The binder covered a mixed surface on its target, a bacterial DUF695 domain-containing protein: short stretches of strand, loops rich in acidic and polar residues, and a hydrophobic patch formed by a loop tryptophan and the C-terminal tail. The structures and binding changes described here were computed for each variant's interface, and none was measured.

Target sequence: MSYDLMVFIPEAAPQTPAAFQAWYHAQTEWTEGHTYDDPAITAPALRAWLVEMRQTFPDLNGDEATGDNDYETDYSIGCVVIYAAFSWSLATEALETVLRLAQKHQVGVFDPSFEANTILLPADGTMHPLPAVPPPQAQKKPWWKVW

Starting minibinder, 70 residues: REVLVIDGIPYSYKIYANDNYIFVDIYYREVRNGKRRLRRGDVAFPRAEAESLSDEELLRRAVRIHFASR

Co-folded model of the target and the binder:
Amino acid sequence: MSYDLMVFIPEAAPQTPAAFQAWYHAQTEWTEGHTYDDPAITAPALRAWLVEMRQTFPDLNGDEATGDNDYETDYSIGCVVIYAAFSWSLATEALETVLRLAQKHQVGVFDPSFEANTILLPADGTMHPLPAVPPPQAQKKPWWKVW
Amino acid sequence: REVLVIDGIPYSYKIYANDNYIFVDIYYREVRNGKRRLRRGDVAFPRAEAESLSDEELLRRAVRIHFASR
Repeated sequence: MSYDLMVFIPEAAPQTPAAFQAWYHAQTEWTEGHTYDDPAITAPALRAWLVEMRQTFPDLNGDEATGDNDYETDYSIGCVVIYAAFSWSLATEALETVLRLAQKHQVGVFDPSFEANTILLPADGTMHPLPAVPPPQAQKKPWWKVW
Repeated sequence: REVLVIDGIPYSYKIYANDNYIFVDIYYREVRNGKRRLRRGDVAFPRAEAESLSDEELLRRAVRIHFASR
């Protein structure tokens, strides 16, 4: 899979890992009945996050997109989530930018990448992990950490 | 970038690598809720598993993995 990150409205998401996983899967079924490409439909905090995020990672489907820029990102814009698919070559910069802007705009970040399964919430000037219950022996580093 | 048609869908793709991985970066068009969109996938393969595969074999595997993981 690509290097994907999802930003979300914390108040819209369940606060336990198991309920969050079920909610994540429901959100990514893309059943809201719109095109998922219009920033006007998403929550104000997510829209503000996206406006700044696109300064570094332009929308692949935006008017200025060339289709020849590795920074051009596939955004799926839901009412309470935005799902972004990045190039592996940019995974470190993508994560750093996503996290910095998520803290600024007070939105959550979920990393569904290969065994990361990391839920981060904004608190105290940084991003705090929600406790996962990983099996200790089964936990592996994300793919992007080997780049 | 090169283009190859798989199951009637044209994929624009680029293959690149680091020391440990080979990556297949794909672009294609699809319709979502009545709107045509450009979609992107970037699929990583461990180099040992992928280094002997042709570009077409890499692309076919990348497409399969991409749609299995969406």

Most of the binder's contacts came from its second, third and fourth strands. Each variant added one mutation to the template, meaning the best design up to that point, and was compared with it.

## Y16S

Binder Y16, on the second strand, hydrogen-bonded to target S87 and lay against S89 and W147. Serine was predicted to weaken binding and was dropped. It made no lasting contact, probably being too short to reach, and elsewhere binder R40 lost its salt bridge to target D70.

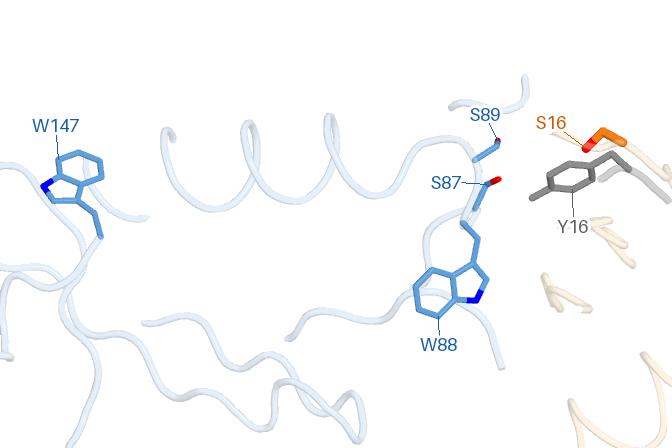
Y16S is shown with the old side chain in gray, the new one in orange, and target S87, W88, S89 and W147 in blue. In every panel, a dashed line is a polar contact in that particular model; a bond that most other predictions lack is treated as absent in the text.

## V43F

On the fourth strand, binder V43 only grazed target M1. The phenylalanine variant ranked far lower, and the model could not place it on the target with confidence. That left no contacts to interpret, though the large ring may not have fitted where valine sat.

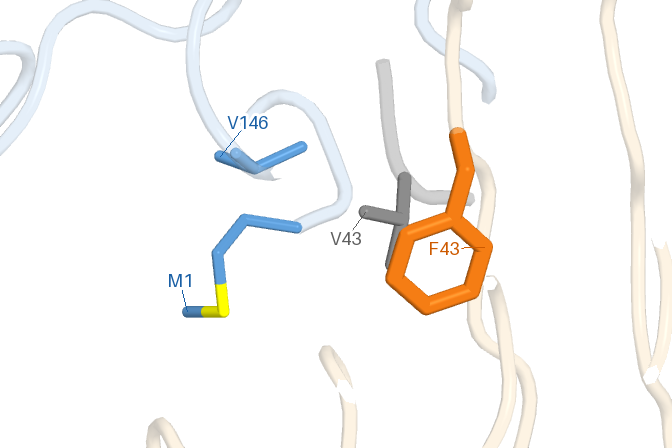
V43F is shown with target M1 and V146.

## K14R

Binder K14, on the second strand, formed a salt bridge with target D70. Arginine was predicted to be tolerated, without a gain, so lysine stayed. The bridge persisted, suggesting that either positive side chain could serve this acidic loop.

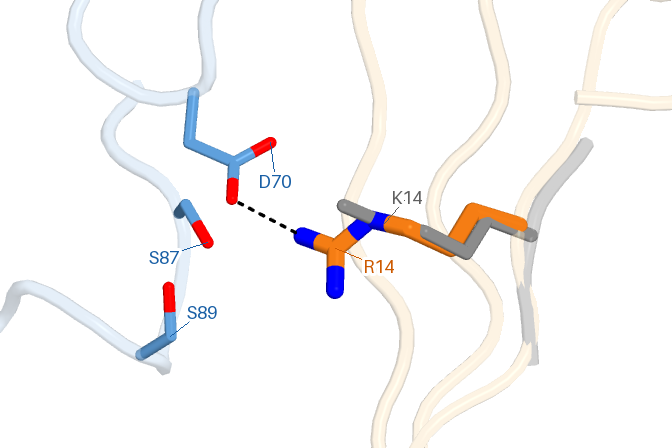
K14R appears beside target D70, S87 and S89.

## A44P

The methyl group of binder A44, on the fourth strand, rested against target W88. Proline was predicted to strengthen binding, and A44P entered the template. P44 kept the W88 contact and also reached target V146, while binder D42 settled against target S2. Proline often disrupts strands, but here its compact ring probably filled more of the hydrophobic patch and may have steadied the backbone.

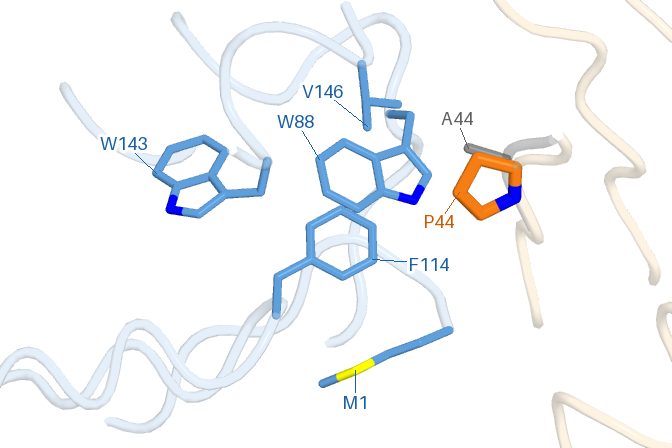
A44P is drawn among target M1, W88, F114, W143 and V146.

## D42F

Binder D42, on the fourth strand, paired backbone to backbone with target S2 and hydrogen-bonded to S87 and W88, fitting closely against each. Phenylalanine was predicted to be severely damaging and was discarded. No reliable bound arrangement emerged. A bulky ring with no hydrogen-bonding groups presumably could not replace a small carboxylate in this snug polar site.

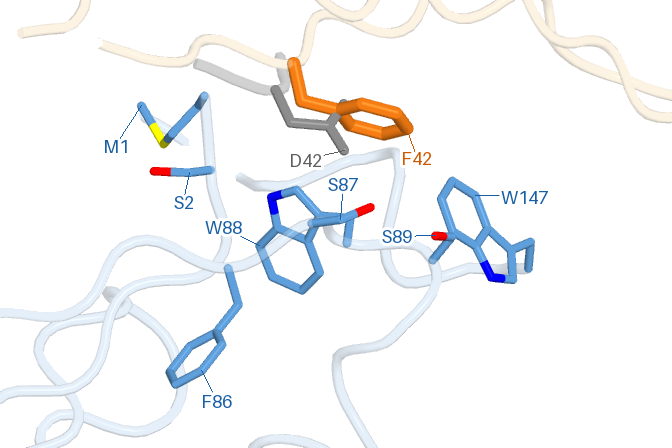
D42F is shown with nearby target residues, including S2, S87 and W88.

## Y21W

Binder Y21, on the third strand, leaned on target V146. With tryptophan the design ranked about level, and the template was unchanged. W21 met the same valine, so the larger ring apparently found nothing more to hold.

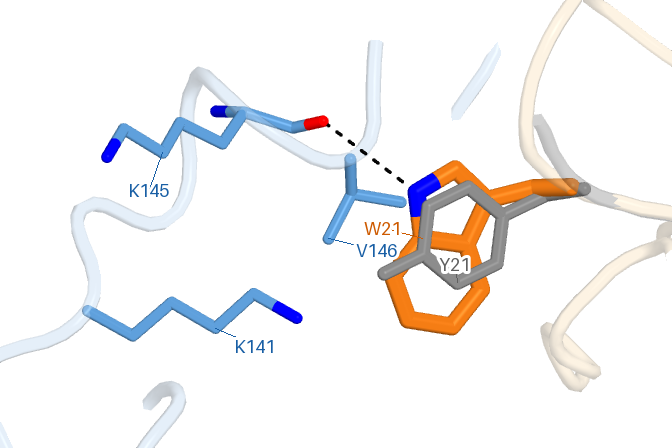
Y21W appears with target K141, K145 and V146.

## Y27F

Farther along the third strand, binder Y27 lay against target L60. Removing its hydroxyl left predicted binding essentially unchanged, and the mutation was not kept. F27 still touched L60, which suggested that the hydroxyl was dispensable. New contacts from binder R1 to the target G67 backbone and from binder R32 to target W30 brought no evident benefit.

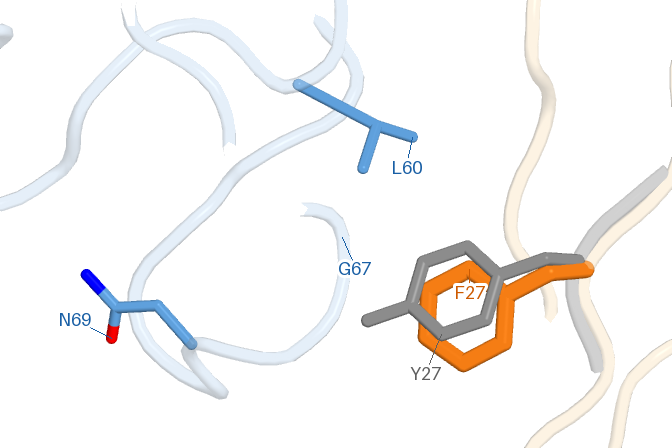
Y27F is drawn with target L60, G67 and N69.

## Y27I

The same binder tyrosine, resting on target L60, was next replaced with isoleucine. This variant was a better predicted binder and became the template. I27 contacted target G67 instead, binder R32 met target W30, and binder R40 shifted a hydrogen bond from the backbone of target D70 to that of N69. The aromatic ring was apparently unnecessary, and a smaller, beta-branched residue may have suited the strand while letting the target loop settle differently.

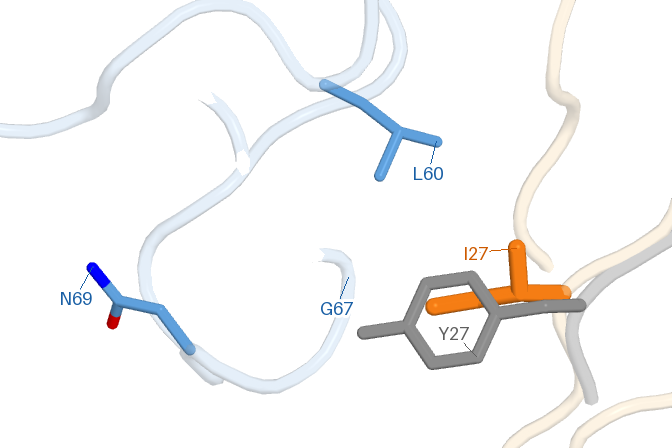
Y27I is shown beside target L60, G67 and N69.

## F23M

Binder F23, on the third strand, nestled among target W88, V146 and W147. Methionine ranked lower, so phenylalanine remained. M23 still touched W88 and W147 and, along with binder Y21 and P44, picked up target W143. However, it lost V146, binder P44 left target W88, and binder N18 lost its hydrogen bond to the V146 backbone. A rigid, flat ring probably organized this cluster better than a flexible chain did.

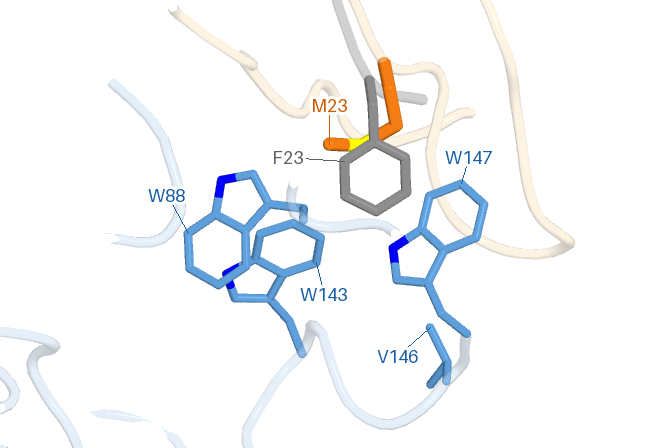
F23M is drawn among target W88, W143, V146 and W147.

## D42Q

Glutamine replaced binder D42 within its hydrogen-bond network to target S2, S87 and W88. The result was a far poorer predicted binder and was set aside. Q42 preserved much of the network, but lost the close packing with S2 and W88 and the hydrogen bond from its own backbone to W88. Polarity alone seemed insufficient, and the site probably depended on aspartate's short reach, its charge, or both.

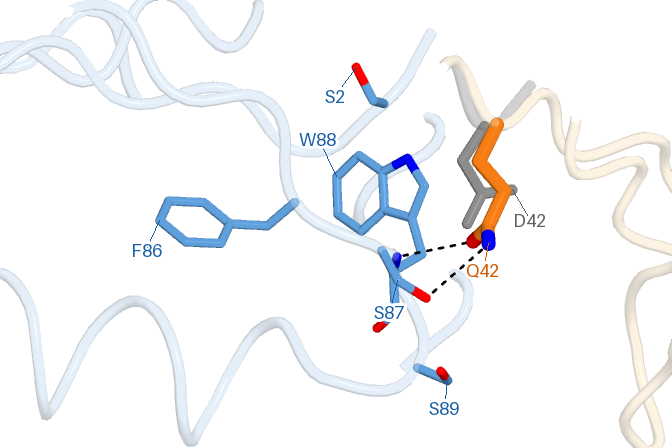
D42Q appears with target S2, F86, S87, W88 and S89.

## Y16L

In this template, binder Y16 hydrogen-bonded to target S87 and the S89 backbone while lying against S89 and W147. Leucine was predicted to be damaging and was not adopted. It held no consistent contact, and binder F23 slipped away from target V146. Since serine had also ranked lower, the position seemed to need tyrosine's combination of a long aromatic body and a polar tip.

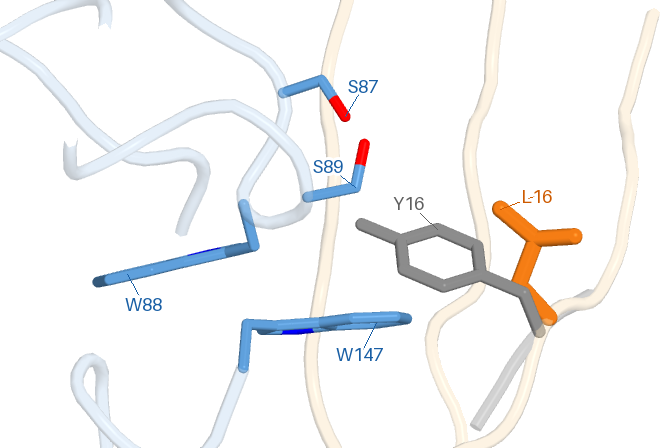
Y16L is shown with target S87, W88, S89 and W147.

## N33Q

Binder N33, in the loop between the third and fourth strands, touched target H34 and hydrogen-bonded to its backbone. Glutamine made no appreciable difference to the ranking, so asparagine stayed. Q33 lay against target G33 and H34 without that hydrogen bond, and binder R32 reached target T35. The added packing may have offset the lost bond.

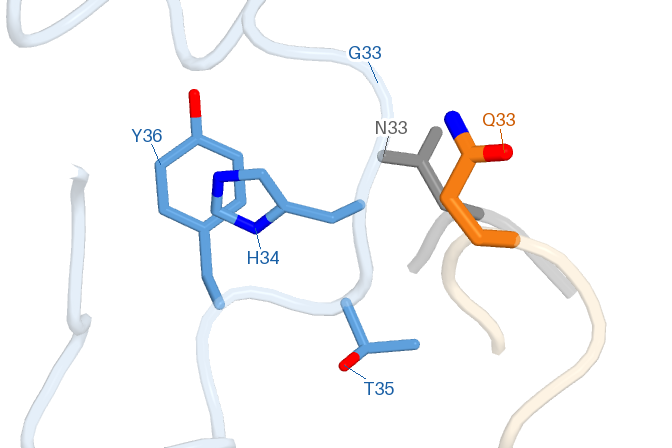
N33Q is drawn beside target G33, H34, T35 and Y36.

## P44D

Binder P44, which sat against target W88, was changed to aspartate. The mutation was predicted to weaken binding, and proline was retained. D44 gave up W88 for a salt bridge with target K145, which binder Y21 also contacted. A charge pair that competes with water probably could not repay the loss of the nonpolar contact that both alanine and proline had supplied.

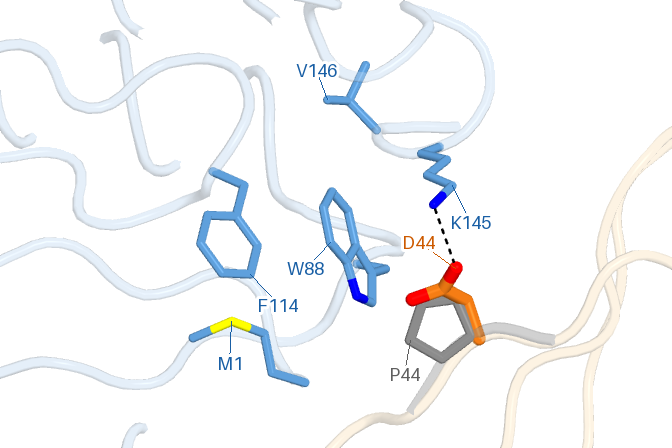
P44D appears among target M1, W88, F114, K145 and V146.

## L38Y

On the fourth strand, binder L38 touched target L60 and used its backbone to hydrogen-bond to N61. Tyrosine was predicted to be tolerated but did not displace leucine from the template. Both interactions survived, plausibly because the hydrogen bond needed no particular side chain and either residue offered L60 a nonpolar surface.

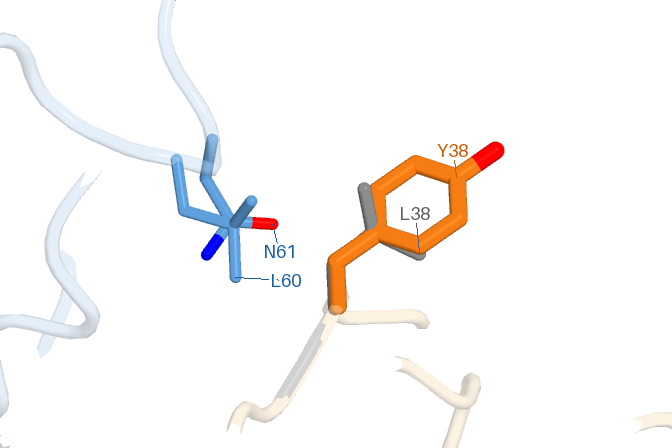
L38Y is shown with target L60 and N61.

## I65E

Binder I65, on the second helix, only brushed target M1. The glutamate variant ranked alongside the template and was not carried forward. E65 had no persistent target contact, so the position was probably too peripheral to affect the interface much.

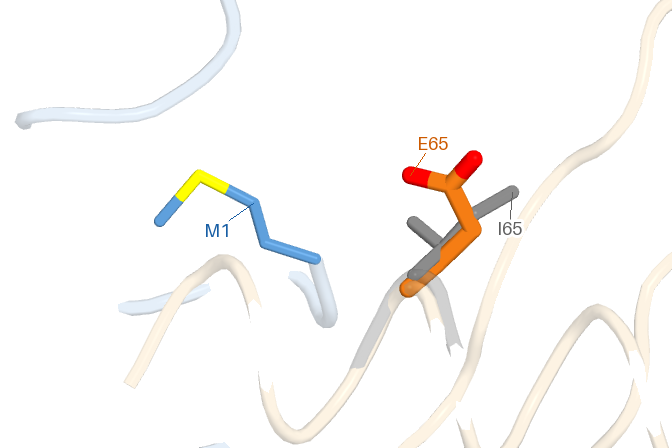
I65E is drawn with target M1.

## K35G

Binder K35, early in the fourth strand, lay against target T35 and D37 and formed a salt bridge with D37. Glycine was predicted to be advantageous, and K35G joined the template. G35 scarcely reached T35, but binder N33 gained contact with target G33 and binder R37 hydrogen-bonded to target S76, while binder R32 left target Y36. Glycine's backbone freedom may have let the adjacent turn seat better, outweighing the lost salt bridge, though the contacts alone did not establish this.

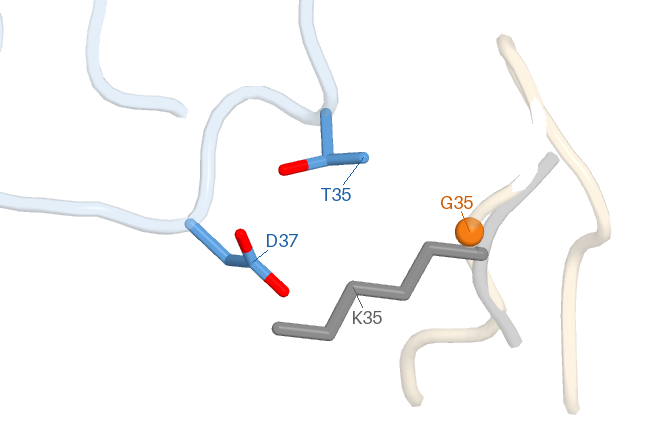
K35G appears beside target T35 and D37.

## R1N

At the binder's N-terminus, R1 made only glancing contact with target G67 and D68. Asparagine left predicted binding about where it had been and was not kept. N1 merely skimmed G67, consistent with a chain end that contributed little.

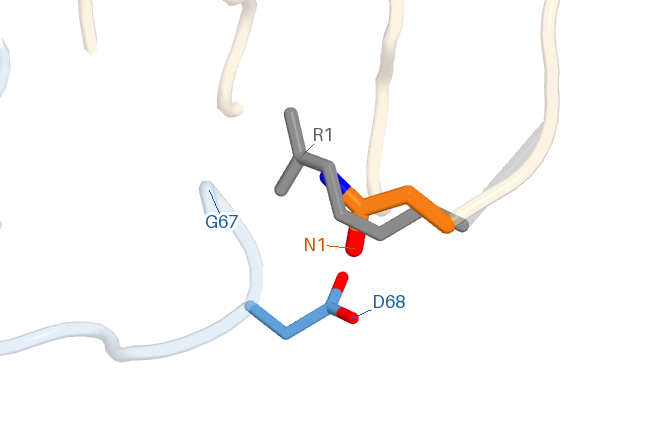
R1N is shown with target G67 and D68.

## The final design and what the predictions favored

The best design carried Y27I, K35G and A44P. It ranked far higher than the start, and its interface was predicted with confidence.

Final sequence: REVLVIDGIPYSYKIYANDNYIFVDIIYREVRNGGRRLRRGDVPFPRAEAESLSDEELLRRAVRIHFASR

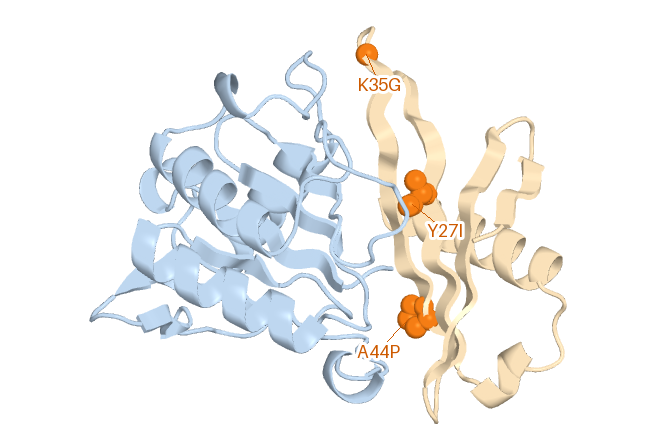
The final complex is shown with the target in pale blue, the binder in pale orange, and the side chains that differ from the start as orange spheres.

The predictions favored a binder anchored around target S87, W88 and the C-terminal tail. On the binder, that meant a short, hydrogen-bonding aspartate at 42, tyrosine at 16 to span target S87 and W147, and an aromatic ring at 23 among the tryptophans. Position 44 did best with a compact nonpolar residue, with proline ahead of alanine.

Toward the target's acidic region, the modelled interface used salt bridges from binder K14 and R40 to target D70, and from binder R37 and R39 to target D74. Arginine served equally at 14, while those at 37, 39 and 40 were never mutated, so their importance remained an inference from contacts. Facing the target's loops, isoleucine was preferred to an aromatic residue at binder position 27, and glycine to lysine at 35. Binder positions 1, 21, 33, 38 and 65 each accepted the substitution tried.

The predictions argued most strongly against a longer or bulkier residue at binder position 42 and a large ring at 43. They also disfavored removing the aromatic rings at 16 and 23, or trading the nonpolar contact at 44 for a negative charge, even one that formed a salt bridge.